Designing a minibinder against Staphylococcus haemolyticus shikimate kinase

The target is shikimate kinase from Staphylococcus haemolyticus, an enzyme of the pathway that makes aromatic amino acids.

Target sequence: MLLNKKNSPIILIGFMGTGKSTIGEYLSLEKQLSFIDLDVYIEIKENKTIPEIFEEVGEIGFRKIEYNYLTECTKKYDVIATGGGVIEYTESLNYLKQYKYIFWLDCDIDVIFKRVTNDKHRPNAIDKSKKQLNNLYLSRISRYNEIAFMKVNSDKTIREIYNEIINYLTCG

The site is mostly helical. It includes the target's Ile50 to Arg63 and Arg122 to Arg140 stretches, along with loop residues such as Met16 and Phe113. The binder is a helical protein of 72 residues.

Starting binder: MSRKARKFREATKDFYRKLGGDGLDIVLLFLREEGIDSDNPFEEVSEMSDDSFEEFIEEFREFLEDMYELLR

Structure prediction before any mutation:
């Protein structure tokens, strides 16, 4: 199996709703690779939820904790799914640059949004929320692009995404 | 912890449970839009007047409901 020849882990990055943990789990099952979701790892190791950690240490404190556990996970696991905000901390962004197989799962932001079925429901508030979330997405895409080995369109089936990742790992 | 900080924490806790690991990013987005120091948000919330806090927490809950509807 070409994936076990030694080497850097597979690291999944991208905005929320792009299926990073789902694909990571799928890779784990199909290729018998160890997998971790970084947010899950943080909560296990801290014995606290992320909101509890955030309450204690704030945003910068959380990002430092996230960075420290990122460095552990990349040394311990074959596949790591990261949170959408992992690239917000400069040390984490710079740390990830040493790894090759960083896959950016990406899709049109409208694919992430669920359609509101009732036009009478607070339509101006929903439009504002879409703009806010789109602005967050746009604020991050250059950093995902900066470190990604490959961008993978996540608006397709899990198997199609998996096959694309495997092709990049074996043909690449 | 103040009553205000506790109410804010409880609102974030429920939201995180609904949206998984991306919930913190949504909370941070709200704090940025409101001009709240995301490194000390619970202290800042605790120091709000009662009137300002009631407005803040109502807006926060509405924001979270809107984001849940967009992302569920």
């Amino acid at each position: 199996m070409l994936l076990n020849k030694k080497n850097s882990p597979i690291i999944l990055i991208g905005f929320m709703g792009t299926g990073k943990s789902t694909i990571g789990e799928y890779l784990s099952l199909e290729k018998q690779l160890s997998f971790i979701d970084l947010d899950v790892y943080i909560e296990i190791k801290e014995n606290k939820t992320i909101p509890e950690i955030f309450e204690e240490v704030g945003e910068i404190g959380f990002r430092k904790i996230e960075y420290n556990y990122l460095t552990e996970c990349t040394k311990k696991y074959d596949v790591i799914a990261t949170g959408g905000g992992v690239i917000e901390y400069t040390e984490s962004l710079n740390y990830l640059k040493q790894y090759k197989y960083i896959f950016w799962l990406d899709c049109d932001i409208d694919v992430i949004f669920k359609r509101v079925t009732n036009d009478k429901h607070r339509p101006n508030a929903i439009d504002k929320s879409k703009k806010q979330l789109n602005n967050l997405y746009l604020s991050r895409i250059s950093r995902y692009n900066e470190i990604a080995f490959m961008k993978v369109n996540s608006d397709k089936t899990i198997r199609e995404i998996y096959n694309e990742i495997i092709n990049y790992l074996t043909c690449g | 912890m103040s009553r205000k900080a506790r109410k804010f924490r409880e609102a974030t806790k429920d939201f995180y449970r609904k949206l998984g690991g991306d919930g913190l990013d949504i909370v941070l987005l709200f704090l940025r839009e409101e001009g709240i120091d995301s490194d000390n948000p619970f202290e800042e919330v605790s120091e709000m007047s009662d009137d300002s806090f009631e407005e803040f927490i109502e807006e926060f809950r509405e924001f979270l409901e809107d984001m849940y509807e967009l992302l569920r």

Nothing here is measured: all structures and effects on binding are computed. Each mutant is made from the current lead and compared with it, beginning with the starting binder.

1. Is the L31Y mutant predicted to bind the target worse? Yes, far worse. Leu31, in the binder's second helix, rests against the target's Phe54, whereas tyrosine finds no stable contact. The binder's Ser38 also loses its hydrogen bonds to the target's Glu59, although neighbouring residues make new ones. The larger ring probably fits this spot poorly.

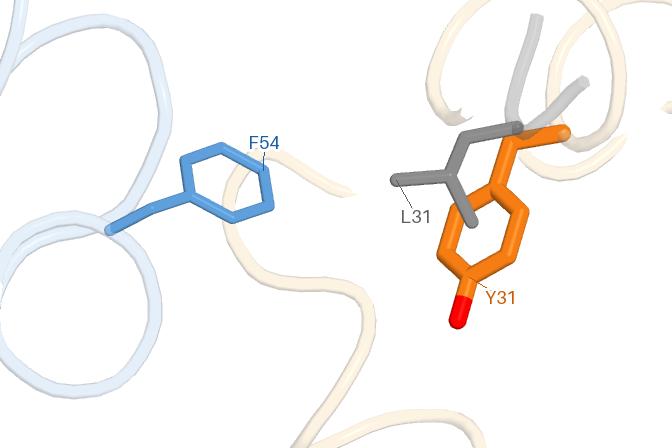
L31Y beside the target's Phe54, with the old side chain in gray, the new one in orange and target residues in blue. These views use one predicted model apiece and draw its polar contacts as dashes; a bond that most other predictions lack is treated as absent in the text.

2. Does the model favour or disfavour complex formation after L28K? It disfavours it. Leu28, also in the second helix, lies against the target's Phe54 and Glu59. Lysine forms a salt bridge with Glu59, but gives up Phe54 and brings positive charge near the target's Arg63. The new ion pair apparently cannot repay those costs.

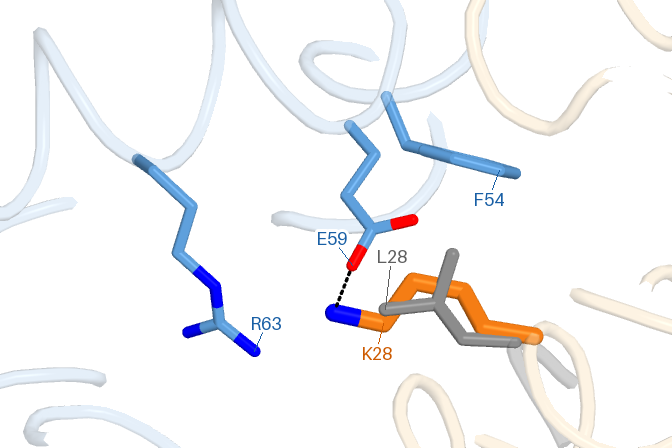
L28K with the target's Phe54, Glu59 and Arg63.

3. Is binding expected to be tighter or looser after F63Y? Looser. In the binder's fourth helix, either ring only grazes the target's Gln132, so local contacts do not explain the result. Elsewhere, the binder's Ser38 lets go of the target's Glu59, while its Arg32 gains a salt bridge there.

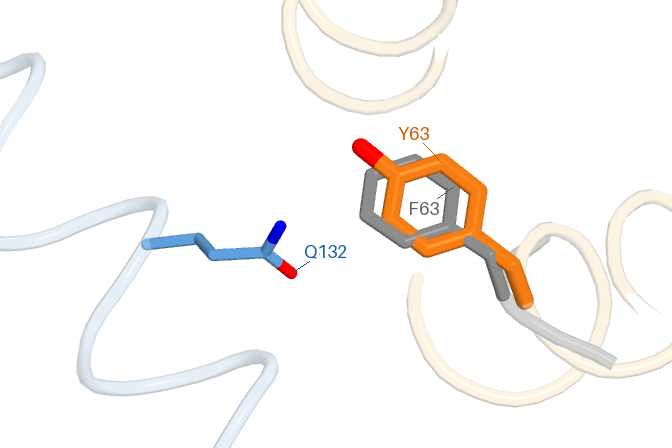
F63Y near the target's Gln132.

4. Should L70D weaken predicted binding? Yes, greatly. Leu70, near the end of the binder's fourth helix, nestles among the target's Phe113, Ile126, Ser129 and Lys130 and makes a backbone hydrogen bond with Lys114. Aspartate keeps no lasting contact, and the binder shifts on the target. A charged group is probably a poor substitute for leucine in this partly hydrophobic niche.

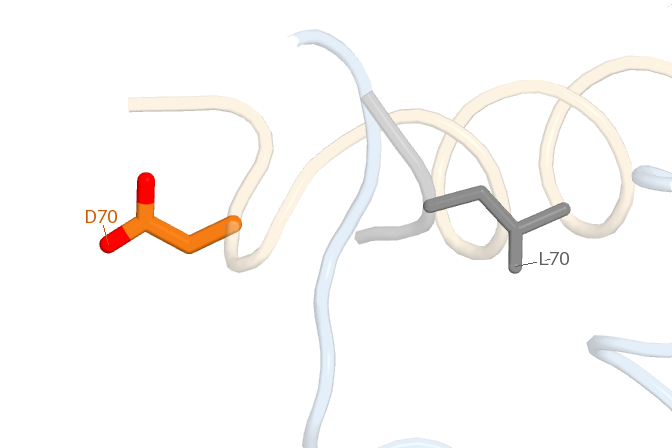
L70D, with the old binder overlaid on the new pose and no target residue near enough to draw.

5. Is formation of the modelled complex favoured or disfavoured by E62R? Favoured. Glu62, in the binder's fourth helix, forms a salt bridge with the target's Arg122, and arginine replaces it with two positive charges close together. That would normally be a penalty, so the contacts leave the improvement unexplained. The mutant becomes the current lead, and E62R is carried forward.

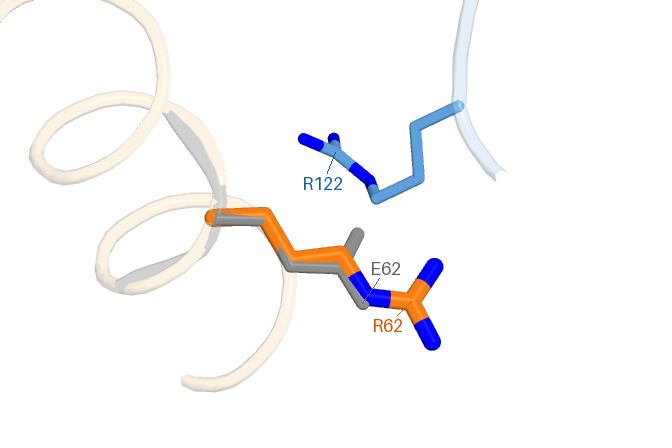
E62R beside the target's Arg122.

6. Tighter or looser binding in the prediction for L28M? Neither, really. Methionine covers the target's Phe54 and Glu59 just as the binder's leucine does. Together with the lysine result, this suggests that position 28 needs a hydrophobic side chain but allows some freedom of shape. The current lead keeps leucine.

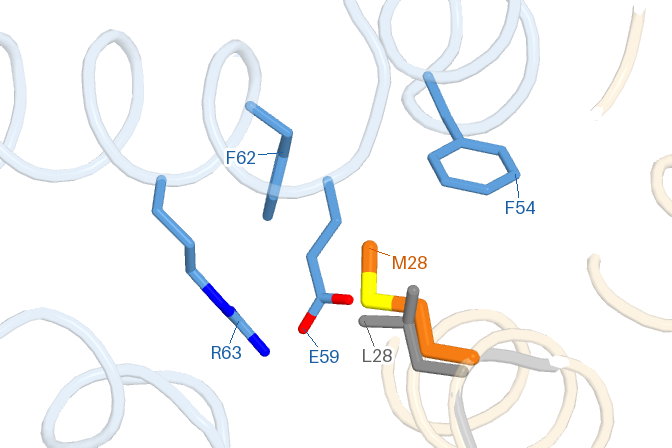
L28M with the target's Phe54, Glu59, Phe62 and Arg63.

7. Is the P41Y mutant expected to bind worse? Yes, worse. Pro41, in the binder's third helix, touches the target's Phe54. Tyrosine retains that contact and reaches Glu55 too, but the binder's neighbouring Phe42 loses its own contact with Phe54. The bulky ring may disturb the local packing, or proline's rigidity may be missed.

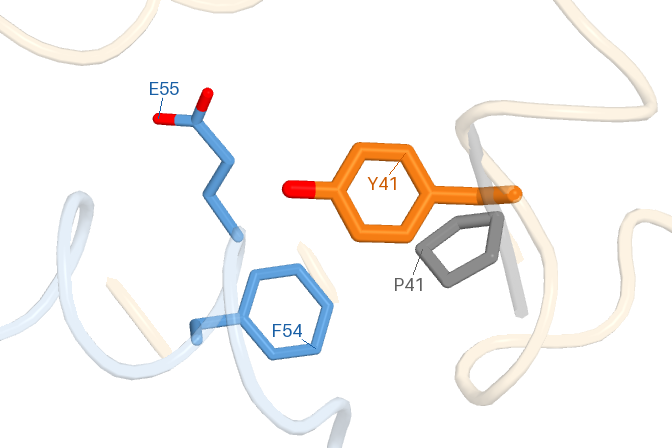
P41Y with the target's Phe54 and Glu55.

8. Does D66Q favour or disfavour the computed complex? Neither; formation is about unchanged. Asp66, in the binder's fourth helix, pairs with the target's Arg122 and lies against Ile126. Glutamine instead touches Ala125 and hydrogen-bonds to Ser129. The salt bridge therefore seems dispensable, but the swap brings no clear benefit and is not kept.

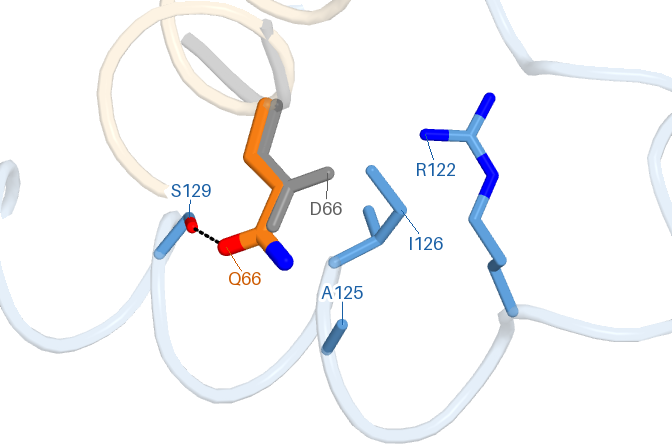
D66Q with the target's Arg122, Ala125, Ile126 and Ser129.

9. Does D39I tighten or loosen predicted binding? It loosens it. The binder's Asp39, in the loop after the second helix, sits against the target's Ile60 and hydrogen-bonds to its backbone, though close to the like-charged Glu59. Isoleucine removes the repulsion but merely brushes Gly58, and the binder's Ser38 loses its backbone bond to Glu59. A polar side chain probably helps seat this loop.

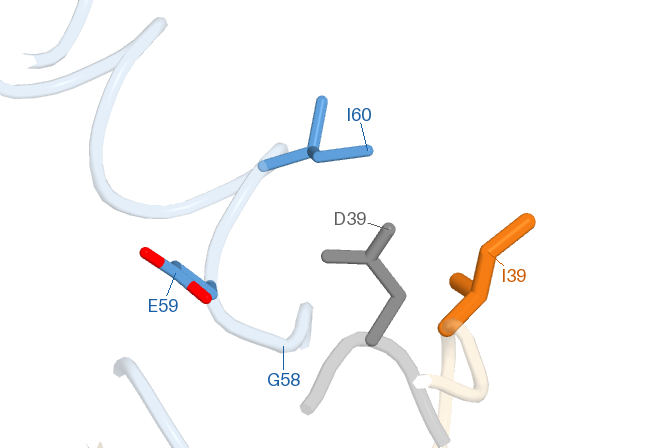
D39I with the target's Gly58, Glu59 and Ile60.

10. Will the L70K mutant bind worse in the model? Yes, much worse. Lysine preserves the binder's contact with the target's Phe113 and the backbone bond to Lys114, and adds a salt bridge with Asp127. However, it leaves Ser129 and Lys130, and the binder's Leu71 comes away from the target's Leu133. Leucine's compact hydrophobic fit seems to be worth more than the ion pair.

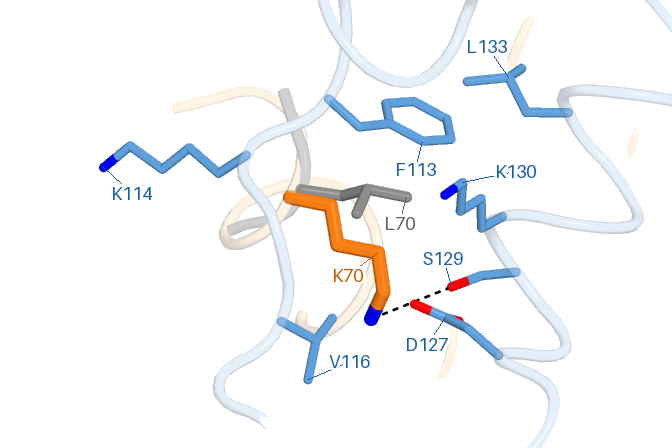
L70K among target residues including Phe113, Lys114, Asp127 and Lys130.

11. Is the predicted complex favoured or disfavoured by L70E? Strongly disfavoured. Glutamate abandons leucine's contacts with the target's Phe113, Lys114, Ser129 and Lys130, touching only Val116. Farther away, the binder's Leu31 parts from the target's Phe54. With aspartate and lysine faring similarly, position 70 appears to reject charge of either sign.

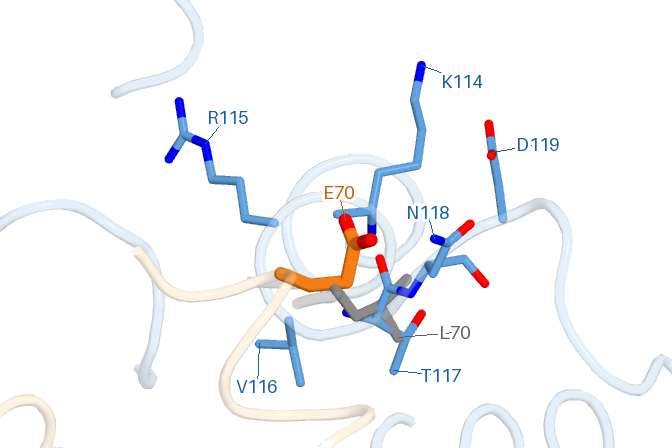
L70E by the target's Lys114 to Asp119 stretch, with the old binder overlaid on the new pose.

12. Tighter or looser modelled binding after D39N? Tighter. Asparagine keeps the binder loop against the target's Ile60, backbone hydrogen bond included, without placing a negative charge beside Glu59. Isoleucine also removes the charge, so the benefit likely depends on preserving the polar contact as well. The binder's Lys13 and Tyr16 gain contacts with the target's Glu52 and Ile50, but do so with isoleucine too. This mutant becomes the current lead, carrying E62R+D39N.

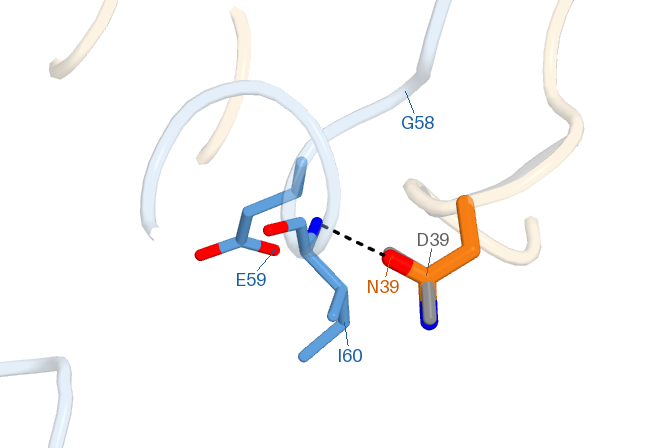
D39N with the target's Gly58, Glu59 and Ile60.

13. Is the S38T mutant predicted to bind worse? No, about equally. In the same binder loop, threonine reproduces serine's packing against the target's Glu59 and its backbone and side-chain hydrogen bonds. Both residues offer a hydroxyl, and the added methyl group seems to matter little. Serine stays.

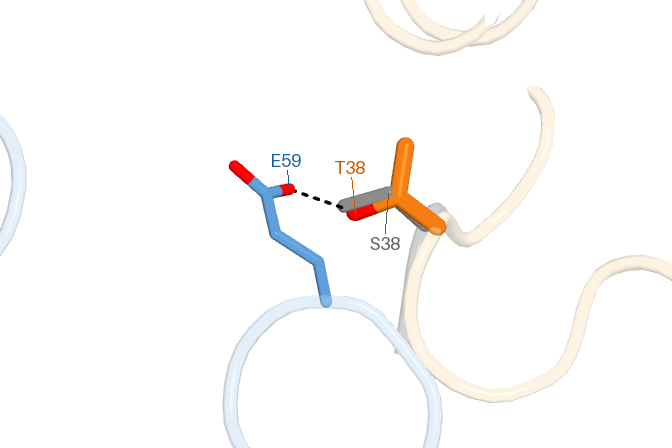
S38T beside the target's Glu59.

14. Does L71Q favour or disfavour complex formation in the model? It disfavours it. Leu71, in the binder's fourth helix, spans the target's Met16 and Leu133, whereas glutamine holds only Met16. A polar amide is probably a poorer partner for these two hydrophobic residues, and the current lead is unchanged.

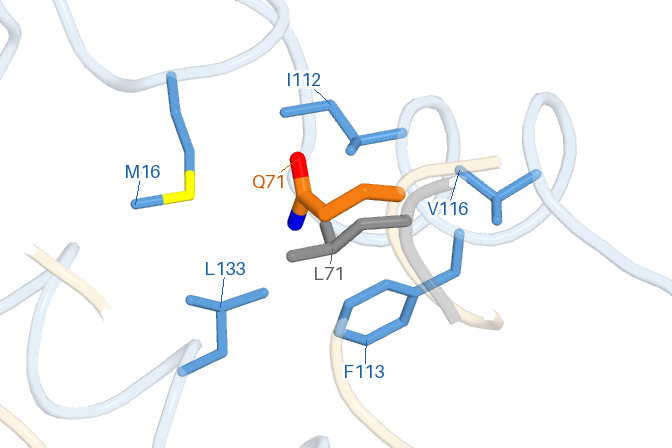
L71Q with the target's Met16, Ile112, Phe113, Val116 and Leu133.

15. Is computed binding tighter or looser after D66I? Much the same. In the current lead, the binder's Asp66 rests on the target's Ile126 with no salt bridge to Arg122. Isoleucine keeps that contact and adds Ala125. As with glutamine, the position appears tolerant, and the mutation is not kept.

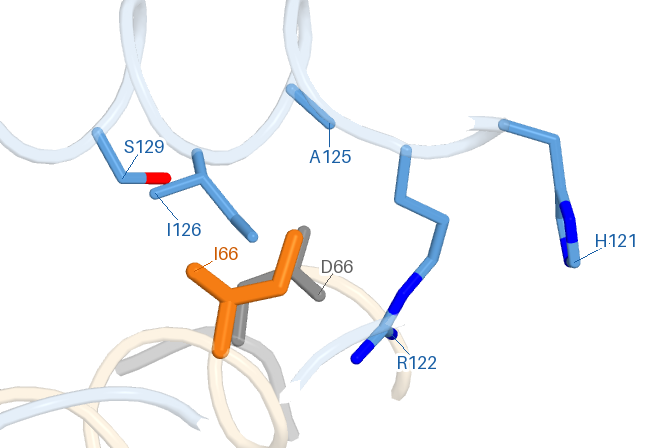
D66I with the target's His121, Arg122, Ala125, Ile126 and Ser129.

The best design overall carries E62R+D39N. It is predicted to bind far better than the starting binder, and its interface is modelled with confidence.

Final binder: MSRKARKFREATKDFYRKLGGDGLDIVLLFLREEGIDSNNPFEEVSEMSDDSFEEFIEEFRRFLEDMYELLR

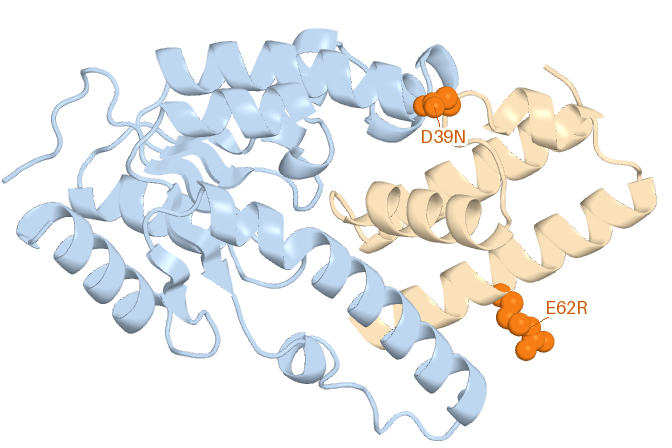
The final complex, with the target in pale blue, the binder in pale orange and the side chains changed by E62R+D39N as orange spheres.

For this target, the predictions favour hydrophobic cover over two patches. Around the target's Phe54, they favour leucine or methionine at binder position 28, leucine at 31 and proline at 41. Around the target's Phe113, Met16 and Leu133, they favour leucines at binder positions 70 and 71. The binder's Leu24 and Phe42 also meet Phe54, and its Asp25 pairs with the target's Arg63 and Arg140, but these positions remain untested.

Beside the target's Glu59 and Ile60, the predictions favour neutral hydrogen-bonding side chains on the binder: serine or threonine at 38 and asparagine at 39. Arginine is preferred to glutamate at binder position 62 for reasons that remain unclear, while 66 accepts aspartate, glutamine or isoleucine.

The binder changes to avoid are charge at 70, lysine at 28, glutamine at 71, isoleucine at 39 and tyrosine at 31, 41 or 63. In these models, a new salt bridge does not make up for lost packing in either hydrophobic patch.